# A helical minibinder against a DUF4286 family protein

The starting design is a 77-residue minibinder that lays its first helix across helices and loops of its target, a DUF4286 family protein from Nevskiaceae.

Target sequence: MVRSLFLVLSDSTSPETDGEFNRWYSEQHLQDVSKVPGVISATRYRIEKGVTVLPGVNADRHAYVAIYEIEAKTTEELETFAAALRKGIDSGAVDISPTLDFQGVTGSLCVPITPRVTKEG

Starting design: GVFRSPEEKEEALIGYRIFAKITRKQAAFRILLAVRRLRKAGASEELIEEVRREGEKEAEALKEFLEAGYEVLEALN

The predicted pose of the binder on its target:
């Protein structure tokens, strides 16, 4: 089954806050968001900046990615997920650290448009 | 009125509370960072406490400002 994603690109506010940002995100925030109704899984990644994929093809400028698989595909279901996330933040169930660069963070809701493609076909 | 529905107003209020929460957390954190930087630089504990007190006064003013903004938003139709 191919699930929708909640895709979050982020940075810490500065090199000084990067350590605490990663601790908070990995040890608290990821768990908080995974408890929002509809979240199936959560994984964090650091964007590797030192490897060129192709000449002229640049990595995203953010340093980190959080990928959440979610059970929501229709617009209504995606709106319900987003509202639940906002309520979680409002209530404090989903903590927000001051080490997160809130001005620069992006979040996208992504719906699958192909089946899962594997090398076995 | 300003809002097309009660639901639109509720979403605006939630958004404002989130904004206010983040803003206040950031202000409080900047005080801690300032204190840490001063201590690392060798500032006296007396000077550090003065800076902390001044930062806390500014944070209280920020809280009052944000609460006033919420009251305005809540009063709109």
């Amino acid at each position: 089954m191919v699930r929708s994603l909640f895709l979050v690109l982020s940075d810490s506010t500065s090199p000084e806050t990067d350590g605490e940002f990663n601790r908070w995100y990995s040890e608290q925030h990821l768990q908080d968001v995974s408890k929002v109704p509809g979240v199936i899984s959560a994984t964090r990644y650091r964007i590797e900046k030192g490897v060129t994929v192709l000449p002229g093809v640049n990595a995203d400028r953010h340093a980190y990615v959080a990928i959440y698989e979610i059970e929501a595909k229709t617009t209504e279901e995606l709106e319900t997920f987003a509202a639940a996330l906002r309520k979680g933040i409002d209530s404090g169930a989903v903590d927000i650290s001051p080490t997160l660069d809130f001005q620069g963070v992006t979040g996208s809701l992504c719906v699958p448009i192909t089946p899962r493609v594997t090398k076995e076909g | 009125g300003v809002f097309r529905s009660p639901e639109e107003k509720e979403e605006a209020l939630i958004g404002y509370r989130i904004f206010a929460k983040i803003t206040r957390k950031q202000a409080a954190f900047r005080i801690l960072l300032a204190v840490r930087r001063l201590r690392k630089a060798g500032a006296s504990e007396e000077l550090i406490e003065e800076v902390r007190r001044e930062g806390e006064k500014e944070a209280e003013a920020l809280k009052e400002f944000l609460e006033a903004g919420y009251e305005v938003l809540e009063a709109l139709n």

Early in that helix, binder E11, I14, R17, I18 and K21 meet the target helix bearing R86, I89 and D90. In the middle, binder I22, K25, Q26 and F29 cover the target stretch from D95 to F102, with F29 also touching target T17. Farther along, binder R37 pairs with target E16.

Every structure and binding effect here comes from computation, with nothing measured. Each variant edits the baseline, the best binder so far.

## Along the binding helix

What happens with E11H, I14N, R17H and F29I, when the first three replace contacts with target R86 and D90, and F29 rests against target T17, P98 and T99? The predicted effect is negative, and the starting design remains the baseline. The variant has no reliable placement on the target. Removing salt bridges and nonpolar packing together may explain this, but no single edit can be blamed.

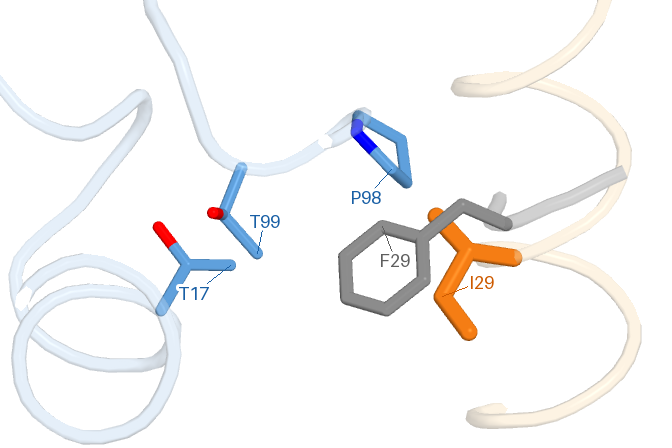
F29I near target T17, P98 and T99, with the old side chain gray, the new one orange and target residues blue. Here and below, any dashes link polar atoms that lie close in one sampled model; the text counts only contacts that most of the models share.

What does F29H do alone, replacing the ring that lies against target T17, P98 and T99? It has a positive predicted effect and enters the baseline. Histidine keeps the contact with target P98 and adds a hydrogen bond to target E20. A polar ring probably suits a site bordered by both a proline and a carboxylate.

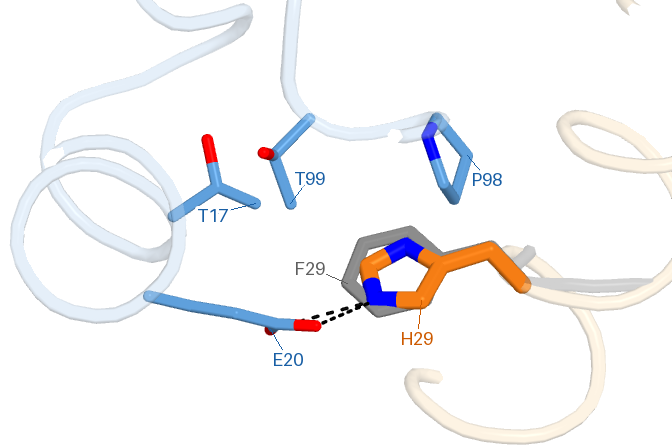
F29H with target T17, E20, P98 and T99.

How do E11R, Q26N, I31V and L33I fare, given that E11 pairs with target R86, Q26 touches target P98, L33 touches target T17 and I31 has no lasting partner? The predicted effect is strongly negative, so the edits are dropped. No dependable bound arrangement emerges. Placing arginine opposite target R86 could turn attraction into repulsion, though the other edits may contribute.

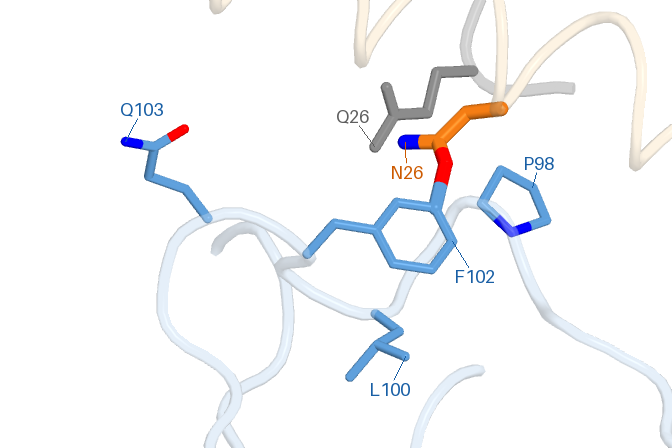
Q26N beside target P98, L100, F102 and Q103.

What about L32E, which puts an acid in place of a leucine that has no consistent target contact? The predicted effect is positive, and L32E joins F29H in the baseline. The glutamate finds no regular target partner either, but binder R36 gains a salt bridge to target E20. Sitting one helical turn away, E32 may help orient that arginine.

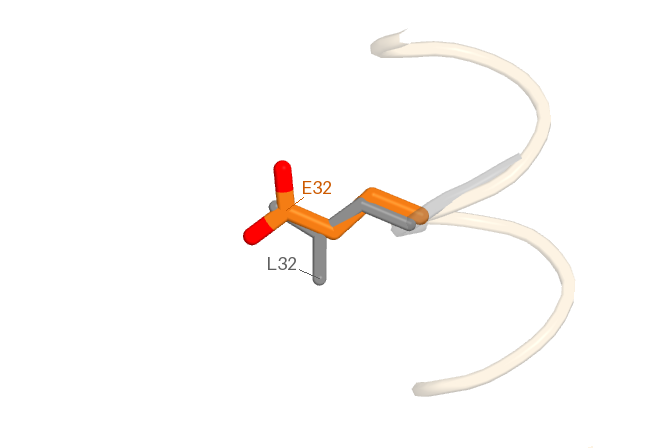
L32E, with no target residue near enough to draw.

## Around target R86, D90 and P98

What follows when R17M replaces the binder arginine paired with target D90? A strongly negative predicted effect follows, and the baseline keeps R17. The binder can no longer be placed with confidence. Methionine is long but uncharged, so this single edit suggests that the charge pairing matters.

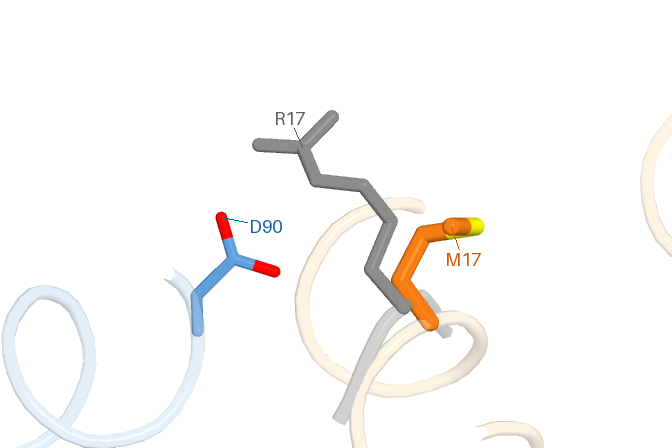
R17M opposite target D90.

Binder K21 hydrogen-bonds to the backbone of target I89 and D90, Q26 lies against target P98, and L33 grazes target E16 and T17. What do K21E, Q26E and L33M do together? Their predicted effect is strongly negative, and none is kept. The bound position becomes uncertain, plausibly because the added acids face a surface that already carries target D90 and D95.

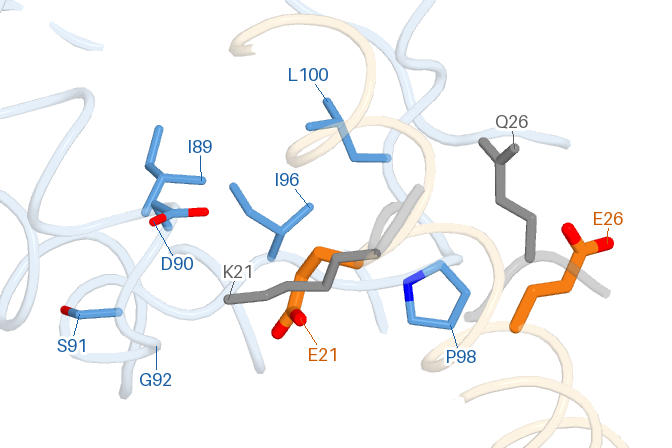
K21E and Q26E among target residues including I89, D90, I96 and P98.

How does K21S alone compare, shortening the lysine that reaches the backbone of target I89 and D90? The predicted effect is roughly neutral, leaving the baseline unchanged. Serine makes no lasting target contact, so the lysine's hydrogen bonds appear dispensable.

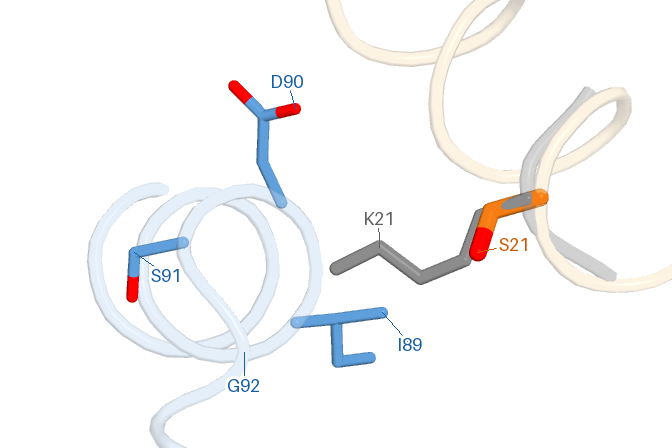
K21S near target I89, D90, S91 and G92.

What if E11R and Q26N, at the contacts with target R86 and P98, come with E64R in the binder's second helix and N77Q at its tail, both outside the interface? The predicted effect is strongly negative, and the baseline stands. The complex has no trustworthy arrangement. Both variants containing E11R and Q26N fare badly, which casts suspicion on that pair without separating its members.

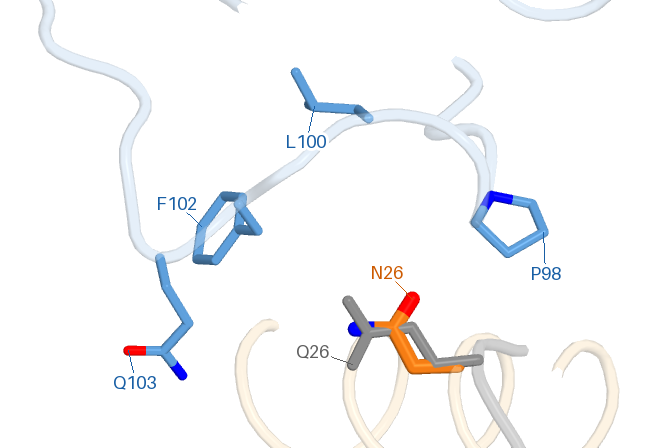
Q26N with target P98, L100, F102 and Q103 around it.

## Facing target E16, E20 and D95

What does R37H do where binder arginine forms a salt bridge with target E16? This lone edit has a strongly negative predicted effect, so R37 stays. Histidine holds no persistent contact with the target. Shorter and mostly uncharged at neutral pH, it probably lacks both the reach and the charge for this pairing.

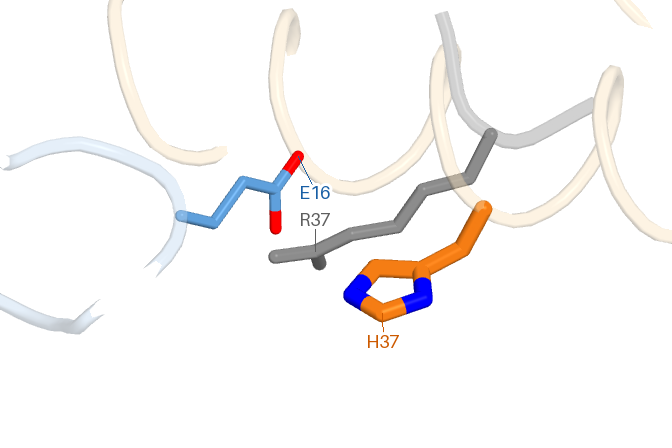
R37H opposite target E16.

Binder K25 pairs with target D95, hydrogen-bonds to the backbone of target I96 and leans on target P98, while binder R36 and R37 pair with target E20 and E16. How do K25I, R36Q and R37N perform? The predicted effect is strongly negative, and all are discarded. Isoleucine nestles against target I96 and P98, but the new amides find no stable partners, and binder Q26 loses touch with P98. The added nonpolar contact apparently cannot make up for the missing salt bridges.

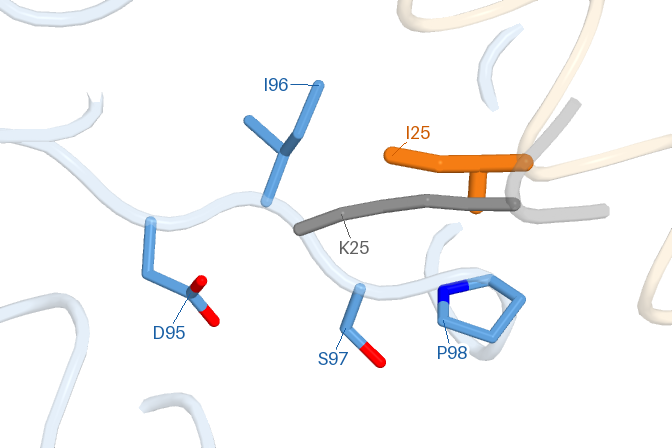
K25I beside target D95, I96, S97 and P98.

## From target R86 to F102

What comes of I14Q, which puts an amide where isoleucine sits against target R86, K87 and D90? The predicted effect is about neutral, and the baseline retains I14. Glutamine still touches target R86 and D90 and hydrogen-bonds to R86, while binder E11 loses its salt bridge to that arginine. The gain and loss may cancel.

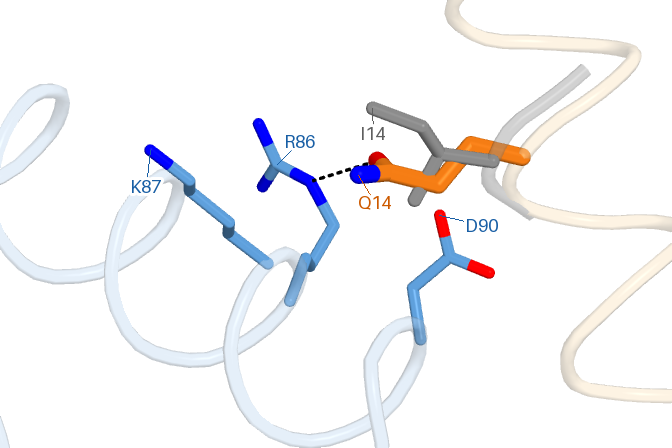
I14Q with target R86, K87 and D90.

How does the binder respond to K21E, L33A and R37Q, which alter its backbone bonds to target I89 and D90, its light touch on target E16 and T17, and its salt bridge to E16? The predicted effect is strongly negative, so the baseline holds. No bound position is reliably modelled. Losing R37 could be enough, judging from R37H, and a glutamate near target D90 may add repulsion.

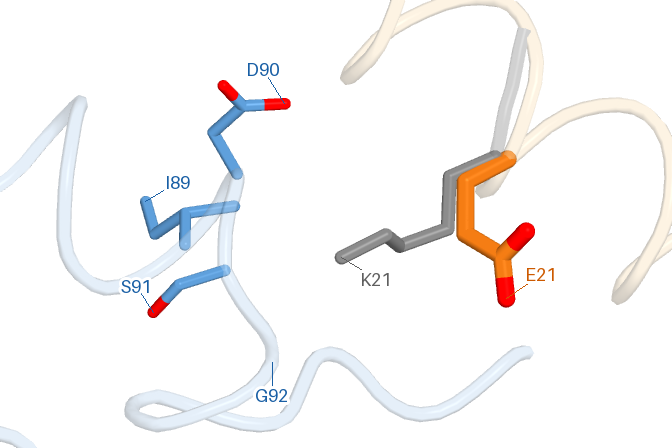
K21E near target I89, D90, S91 and G92.

Binder K21 bonds to the backbone of target I89 and D90, I22 contacts target I96 and F102, and K40 has no regular partner. What do K21M, I22V and K40R bring? They bring a positive predicted effect, and all three enter the baseline. Methionine settles against target I96, valine retains target F102, and R40 pairs with target E16, although binder I14 loses contact with target K87. Redistributed nonpolar packing, the new salt bridge or both may account for the gain.

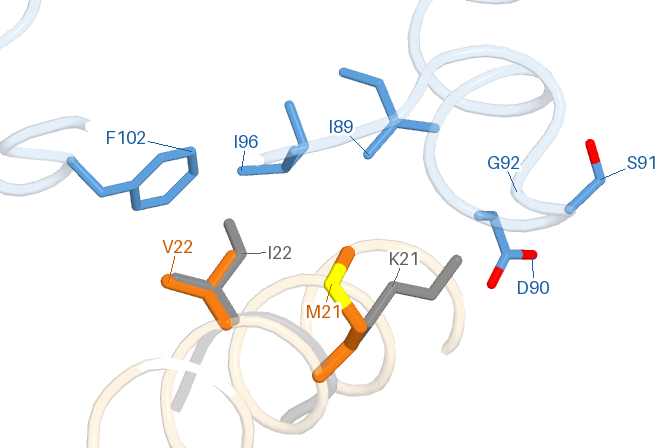
K21M and I22V among target residues including I89, D90, I96 and F102.

## Beyond the contact face

Does N77P matter, at a terminal binder residue with no sustained target contact? Its predicted effect is essentially neutral, and it is not carried forward. Proline also stays out of the interface, and at the chain's end its rigidity probably has little to disturb.

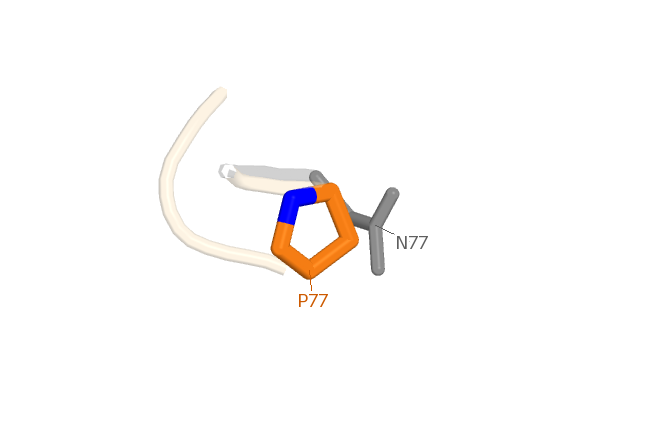
N77P, with no target residue within drawing range.

What about G1S at the binder's other end, together with G15D, F19K and I31T in its first helix, where none of the old residues consistently touches the target? The predicted effect is positive, making this variant the baseline. The new residues form no lasting target contacts either, so contacts do not explain the result. A more polar surface or the removal of a flexible glycine from the helix might help.

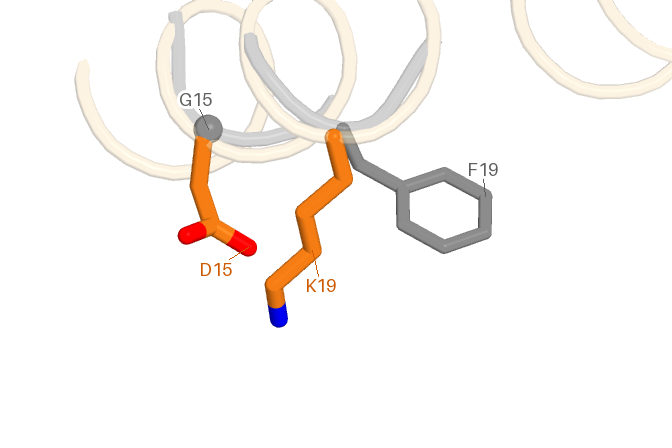
F19K and G15D, with no target residue close enough to show.

## Across the target loop

Binder V22 touches target F102, K25 engages target D95, I96 and P98, H29 meets target E20 and P98, and R37 pairs with target E16. What results from V22W, K25L, H29L and R37H? The predicted effect is strongly negative, and the baseline is retained. The variant finds no convincing position on the target. R37H is already costly alone, and tryptophan's bulk and the loss of polar groups at positions 25 and 29 may compound it.

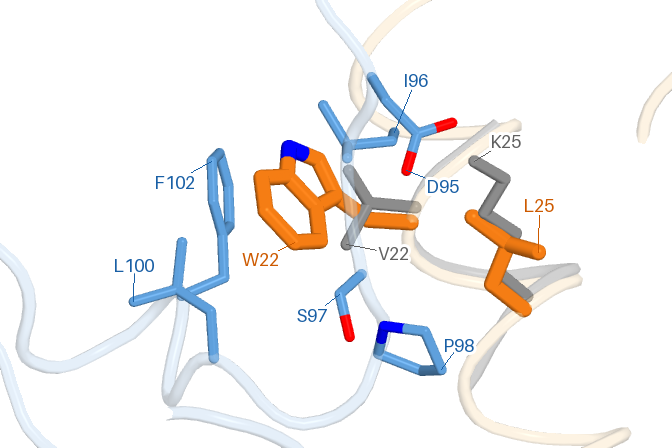
V22W and K25L among target residues including D95, I96, P98 and F102.

## The interface as a whole

The best design carries G1S, G15D, F19K, K21M, I22V, F29H, I31T, L32E and K40R. Relative to the start, their combined predicted effect is strongly positive, and the interface is modelled with confidence.

Final design: SVFRSPEEKEEALIDYRIKAMVTRKQAAHRTELAVRRLRRAGASEELIEEVRREGEKEAEALKEFLEAGYEVLEALN

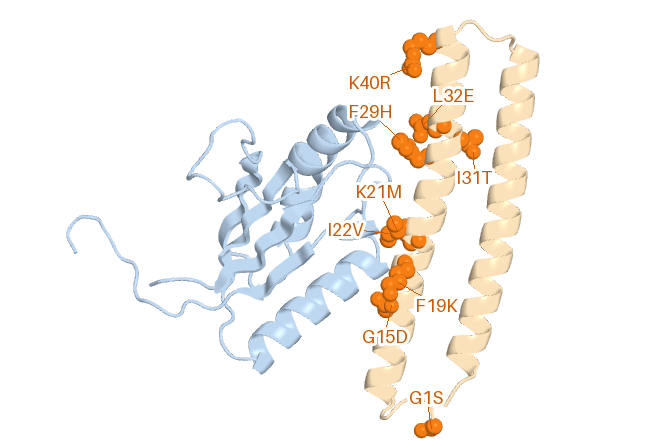
The final complex, with the target pale blue, the binder pale orange and side chains that differ from the start as orange spheres.

The predictions favor a helix that offers long, positively charged side chains to the target's acids. The clearest cases are binder R17 opposite target D90 and binder R37 opposite target E16, each tested by a single edit. Binder K25, R36 and E11 pair with target D95, E20 and R86 respectively, though they are replaced only in groups. The salt bridge from binder R40 is less certain, as it does not appear among the final contacts.

Between the charges, the models favor nonpolar side chains of moderate size: binder I14 and I18 against the target helix, M21 against target I96, V22 against target F102 and L33 against target T17. Binder Q26 and H29 cover target P98, with the polar ring at 29 also bonding to target E20. Position 14 tolerates glutamine, position 21 tolerates serine, and polar residues off the contact face accompany predicted gains.

The predictions argue most directly against giving up the binder's arginines at 17 and 37. With less certainty, because the edits come in groups, they also disfavor a positive charge at 11, acids at 21 or 26, a shorter amide at 26 and a nonpolar replacement for K25.